Side-chain edits in a minibinder against NhaX

The target was the bacterial stress response protein NhaX.

Target sequence: MLPEVKTILYATDLSKNSAFAYRYALSYAEKYDAMITIIHIIEDIGPWARSMLEAYLPEGHKEEVIKKSIQRIQKRLEVFCDAHARDNPECSMRVGSILVYEGNPAEEILKQAKKIGADMIVMGSHGKGSSTHPFFGSVAKRVVGLSRVPVVVIPIPEEETEFAFLEI

Starting minibinder: NPLVHMKFTPSQKRQARILLSLFRNFIEDLEDELAERAARGDPSEAEQSAIDKVSLAGAKRLADVLEQMLRNNQ

Here is the predicted structure of the unmutated complex.
């Protein structure tokens, strides 16, 4: 009996590379007749950054900043998915949920893949700020190394294709 | 601002990038919300809008400082 793919976890850091990778997640979901769960992780800011935040904003604003960032990211991902759905109306039916959590990206991706019973993880090879190509970025490297399901790592788009896709 | 000339450790540089990303999202969301409230013109929202404008100004100041610090630590 061959493995089935019914649930795809698409992980994004909102970069161009991850937006390019979404197109593959859609293609796989259509071909497998599967559903997509989208995940983004807001990284913990750390103690130095927390001190900077406290110096510039009134007490208690950290939680508000995080909350509004989550809301904004969910809205951006919804708009991004809706834009793809205009060309492929059935694509919006394949996105079941959009998860935005605070935490460690690789750890939370792996945790949520297990929790939702993902059959496959789709992600970009590199995150924001990466432009050279030695290997994977740190998040992709950890996810590939620790995942108990197939991980599809989408390479950085070649220059001639990077302007032909929607961005997040 | 003397902070913009500060030399970052690698950890501080990473933390600055994360914080700047959070603040850009926060600023964009809050600007959109303030614009929507202005379009509605609901007087009951005036006090919250005034509070949010103060928060927005603080967030923009920190974002500007972080951007300059990151440029100076390339």
């Amino acid at each position: 009996m061959l493995p089935e793919v019914k649930t795809i976890l698409y992980a994004t850091d909102l970069s161009k590379n991850s937006a390019f990778a979404y197109r593959y997640a859609l293609s796989y979901a259509e071909k497998y007749d599967a559903m997509i769960t989208i995940i983004h992780i807001i990284e913990d800011i750390g103690p130095w950054a927390r001190s900077m935040l406290e110096a510039y904003l009134p007490e208690g604003h950290k939680e508000e900043v995080i909350k509004k960032s989550i809301q904004r990211i969910q809205k951006r991902l919804e708009v991004f998915c809706d834009a793809h759905a205009r060309d492929n109306p059935e694509c919006s039916m394949r996105v079941g949920s959009i998860l935005v959590y605070e935490g460690n990206p690789a750890e939370e991706i792996l945790k949520q893949a297990k929790k939702i019973g993902a059959d496959m993880i789709v992600m970009g090879s590199h995150g924001k700020g990466s432009s050279t190509h030695p290997f994977f970025g740190s998040v992709a490297k950890r996810v590939v190394g620790l995942s108990r399901v197939p991980v599809v790592v989408i390479p950085i788009p070649e220059e001639e294709t990077e302007f032909a896709f929607l961005e997040i | 601002n003397p902070l913009v000339h500060m030399k970052f450790t690698p950890s501080q540089k990473r933390q600055a990038r994360i914080l700047l990303s959070l603040f850009r999202n926060f600023i964009e969301d809050l600007e959109d919300e303030l614009a929507e409230r202005a379009a509605r013109g609901d007087p009951s929202e005036a006090e919250q809008s005034a509070i949010d404008k103060v928060s927005l100004a603080g967030a923009k100041r920190l974002a500007d400082v972080l951007e300059q610090m990151l440029r100076n630590n390339q």

However plausible they look, the structures and binding effects described here were all computed, not measured.

The first round made the binder edit Q12L, replacing a glutamine in the first helix that lay against the target's W48. The edit was predicted to be harmless, with no real gain, and was not kept. Leucine met the same tryptophan, suggesting that either side chain could supply carbon surface for its ring.

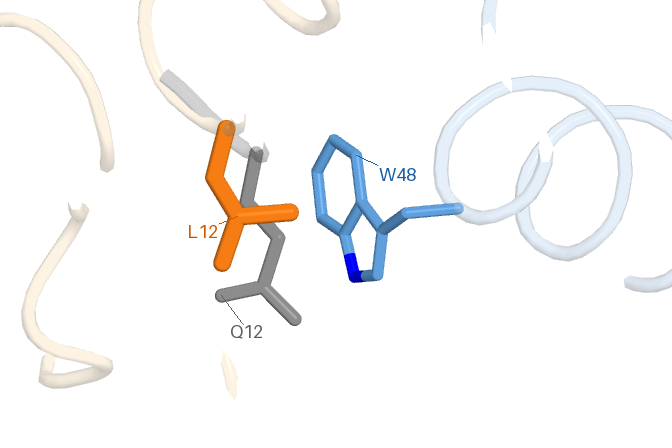
Q12L beside target W48, with the old side chain in gray, the new one in orange and the target residue in blue. These views use one predicted model apiece and draw its polar contacts as dashes; the text goes by what most predictions agree on, which may be fewer bonds.

Round two tried S21Y, at a first-helix serine with no steady target contact. The modelled interaction got stronger, and this became the best design so far. Tyrosine reached the target's L14 and I73 and hydrogen-bonded to its H40. The ring probably helped by spanning a gap to nonpolar surface while placing a hydroxyl near a polar partner.

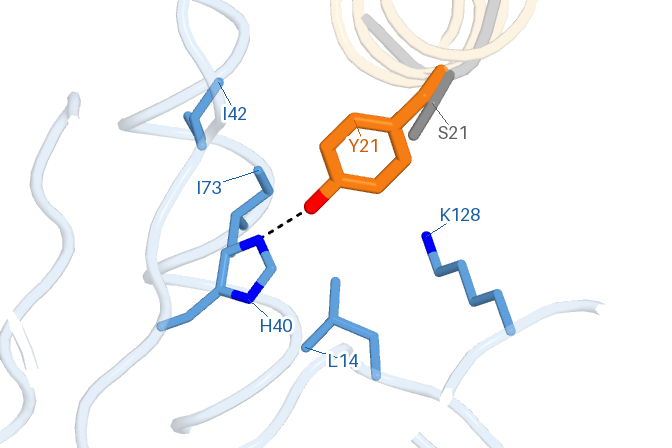
S21Y with target L14, H40, I42, I73 and K128.

In round three, L19F replaced a first-helix leucine resting against the target's A49 and L53. This was predicted to be very harmful, so leucine stayed. Phenylalanine touched the same residues, and the contacts alone did not explain so large a loss. One possibility is that a broad, rigid ring fitted poorly against this target helix.

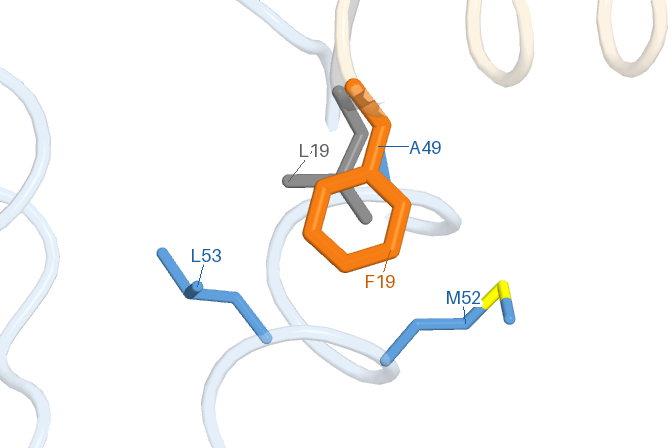
L19F with target A49, M52 and L53.

Round four combined Y21L and N25E in the first helix. The tyrosine had touched target L14, H40 and I73, while the asparagine lay against target S69, R72 and I73 and hydrogen-bonded to R76. The modelled interaction got weaker, and both edits were dropped. Leucine only grazed target K128, whereas glutamate kept the asparagine's neighbours and formed a salt bridge with R76. Losing the ring's contacts may have outweighed that bridge, but the two effects could not be separated.

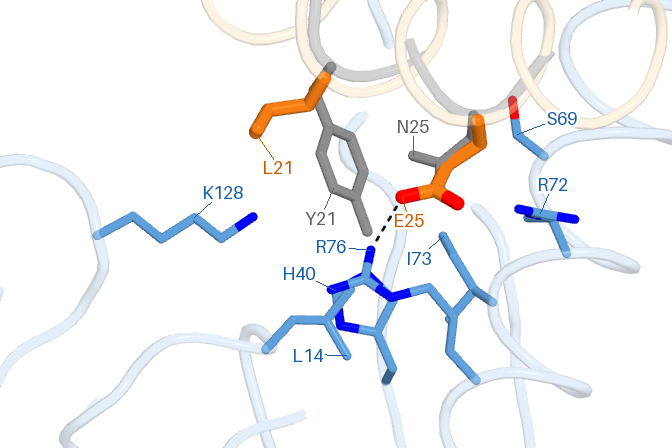
Y21L and N25E with target L14, H40, S69, R72, I73, R76 and K128.

Next came A16I, at a first-helix alanine touching the target's W48. The prediction was that it would be harmful, and alanine was retained. Isoleucine still met W48, but binder M6 lost that contact, and binder L62 came away from target M52 and Y56. The bulkier, branched side chain probably disturbed the fit of the surrounding surfaces.

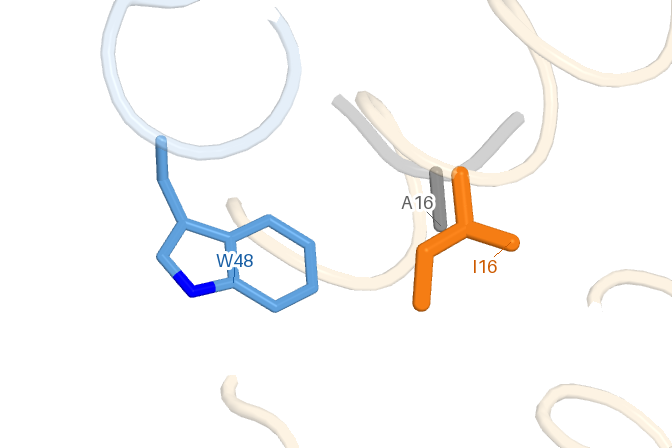
A16I beside target W48.

Round six introduced R14K, where a first-helix arginine only brushed the target's E43 and D44. The modelled interaction was essentially unchanged, so arginine remained. Lysine formed a salt bridge with E43, while binder N25 lost its hydrogen bond to target R76. Either positive side chain seemed acceptable beside this acidic stretch of loop.

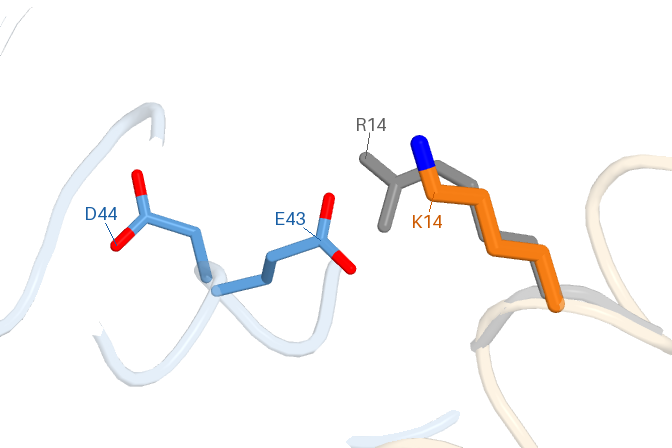
R14K with target E43 and D44.

In round seven, D29Q replaced a first-helix aspartate that formed a salt bridge with target K68 and touched target R72. The edit was predicted to be helpful and joined Y21 in the best design so far. Glutamine gave up the bridge but lay along the target's K68, Q71 and R72. Binder E33 also settled against K68, and binder L22 against target I45. A longer, neutral side chain may have covered this helix better while costing less to withdraw from water.

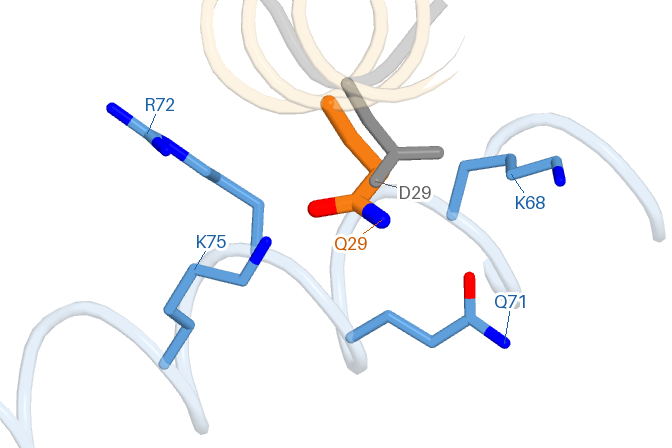
D29Q with target K68, Q71, R72 and K75.

Round eight tested L22V. This first-helix leucine touched target I42 and I45, and its backbone hydrogen-bonded to target S69. The swap was predicted to be harmless but was not adopted. Valine made only glancing contact with those residues and with target V65 and I66. That the shorter side chain cost so little suggested that leucine's full reach was dispensable.

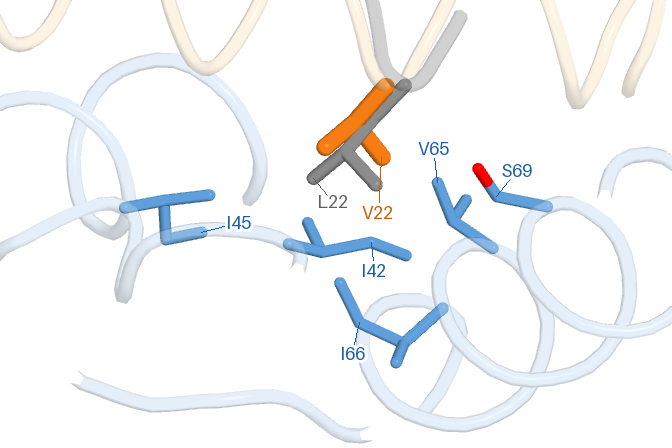
L22V with target I42, I45, V65, I66 and S69.

N25A followed, removing the amide of the binder asparagine that met target S69, R72 and I73 and hydrogen-bonded to R76. The modelled interaction held steady, and asparagine stayed. Alanine still touched S69 and R72 but neither I73 nor R76. The hydrogen bond was probably worth little overall, as is common where water can satisfy the same groups.

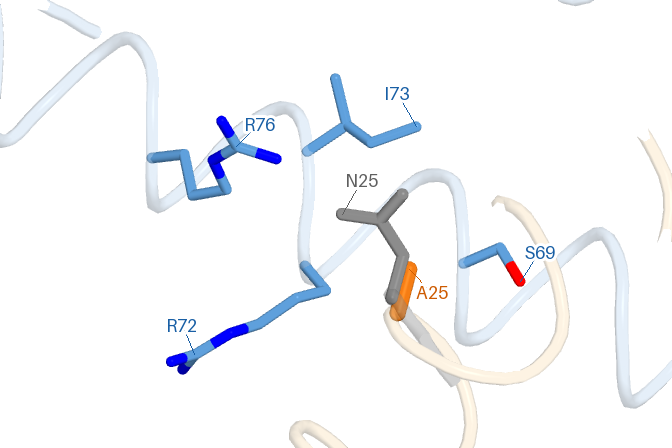
N25A with target S69, R72, I73 and R76.

Round ten made E33Q, at a first-helix glutamate that leaned on target K68 and formed a salt bridge with it. Removing the charge was predicted to make little difference, and the edit was set aside. Glutamine stayed against K68 and hydrogen-bonded to it and to target Q71, which plausibly made up for the lost bridge.

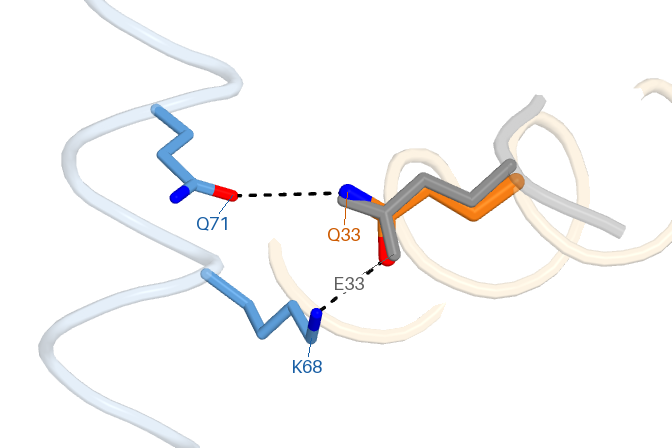
E33Q with target K68 and Q71.

Round eleven paired N25Y with F26M. The asparagine had contacted target S69, R72, I73 and R76, and the neighbouring phenylalanine covered target E64, V65 and K68. Together the edits left the modelled interaction about as strong, and neither was kept. Tyrosine added a contact with target L14, methionine lost the one with E64, and binder Y21 lost touch with I73. Gains and losses may have cancelled, or each edit may have mattered little.

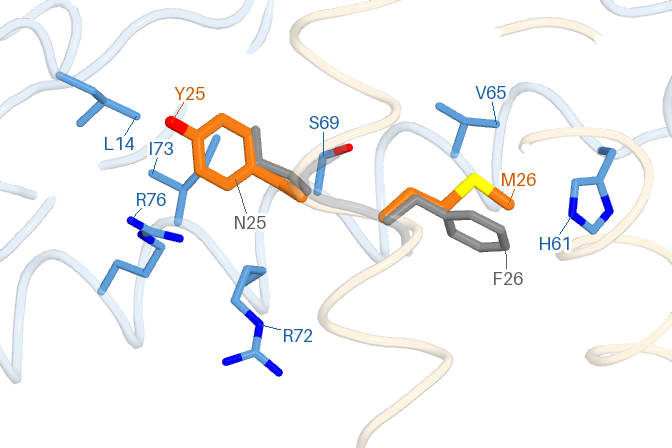
N25Y and F26M with target L14, H61, V65, S69, R72, I73 and R76.

In round twelve, I18R was combined with E33Q. The first-helix isoleucine sat against target E43 and I45, and the glutamate was paired with target K68. The combination was predicted to be harmless, leaving the best design so far in place. Arginine kept isoleucine's contacts, adding a salt bridge to E43 and a hydrogen bond to the backbone of target D44. Glutamine again bonded to target K68 and Q71. The new polar links perhaps only repaid the cost of shedding water and ordering a flexible side chain.

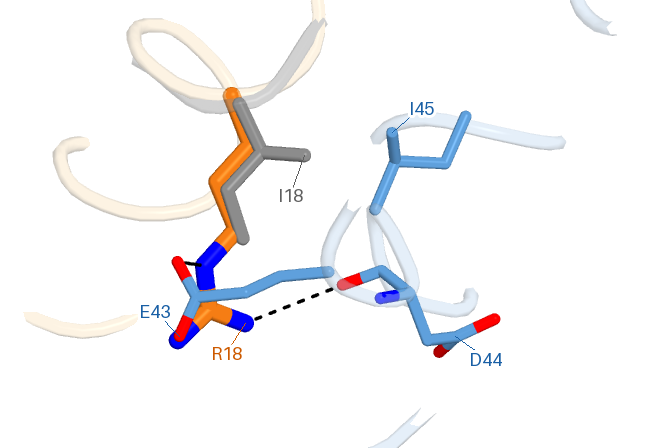
I18R with target E43, D44 and I45.

Round thirteen brought together I18L and L22V, where the old side chains shared target I45 and touched target E43 and I42, respectively. No appreciable change in the modelled interaction followed, and the pair was not carried forward. Binder L18 preserved isoleucine's contacts, while binder V22 retained just the backbone hydrogen bond to target S69. This patch appeared to tolerate modest changes in aliphatic shape.

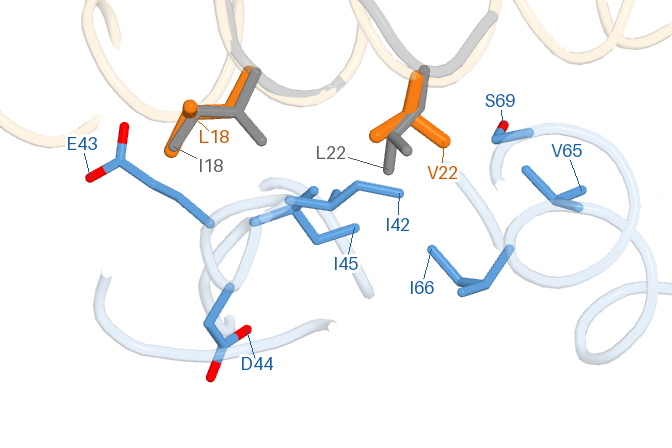
I18L and L22V with target I42, E43, D44, I45, V65, I66 and S69.

Round fourteen made Y21S and S55V. The tyrosine had contacted target L14, H40 and I73, and the serine, in the binder's second helix, had hydrogen-bonded to target H61. The modelled interaction got stronger, making this the best design so far. The restored S21 hydrogen-bonded to target K128, and valine nestled against target P58 and H61. Binder L19 gained target I45, while binder L22 traded I45 for target V65 and S69. Since tyrosine had been favored over serine in round two, valine's nonpolar contact is a tempting explanation, but it was never tested alone and the gain belongs to the pair.

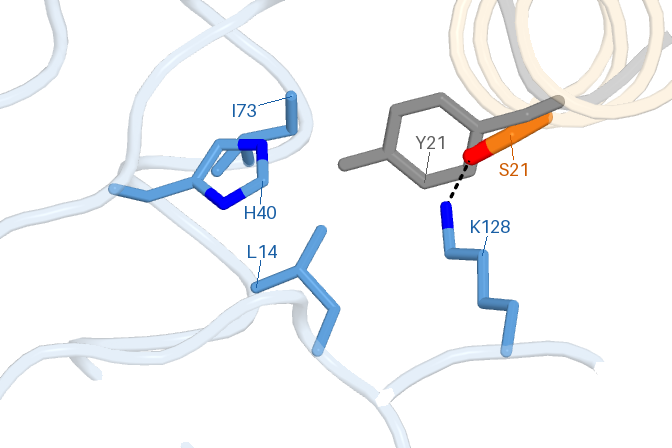
Y21S with target L14, H40, I73 and K128.

In round fifteen, F23L replaced a first-helix phenylalanine lying against target L53, L57 and V65. It was predicted to be harmless, though no improvement, and phenylalanine stayed. Leucine only skimmed L53, but binder L62 gained a contact with that residue, possibly offsetting the loss of the ring.

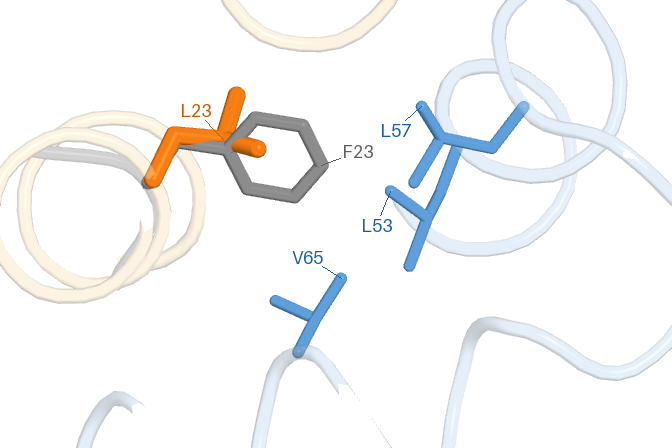
F23L with target L53, L57 and V65.

The best design overall came from round fourteen. It differed from the start only by D29Q and S55V, yet its modelled interaction was far stronger, and its interface was predicted with confidence.

Final minibinder: NPLVHMKFTPSQKRQARILLSLFRNFIEQLEDELAERAARGDPSEAEQSAIDKVVLAGAKRLADVLEQMLRNNQ

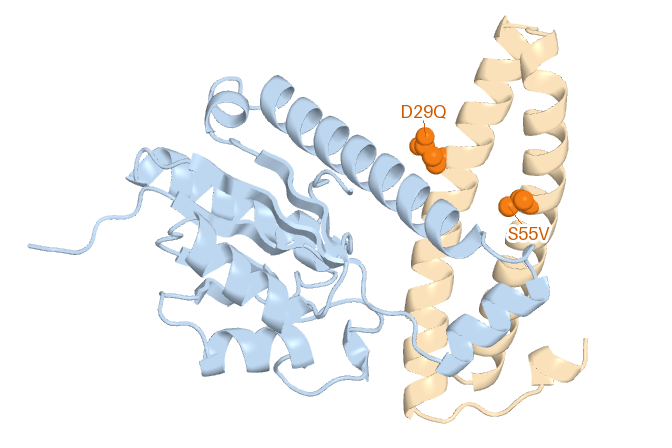
The final complex, with the target in pale blue, the binder in pale orange and the side chains that differ from the start as orange spheres.

Taken together, the predictions favor a binder that fits closely around the target's W48 and the nearby A49 and L53. Binder M6, F8, Q12, Q15, A16, L66 and M69 surrounded the tryptophan, with Q15 hydrogen-bonding to the target backbone. This region appears to want a small residue at binder position 16 and leucine at 19, and added bulk at either is the clearest thing to avoid.

Along the target helix running from H61 to R76, the predictions favor glutamine over aspartate at binder position 29, and valine at 55 together with serine at 21. Tyrosine at 21 was also predicted to help in an earlier design, whereas leucine there with glutamate at 25 is best avoided. Binder I18, L22, F23 and F26 supplied further nonpolar contact but tolerated the substitutions tried, as did positions 12, 14, 25 and 33. No variant with a new salt bridge came out ahead, so the predictions favor well-fitted side chains over extra charge pairs.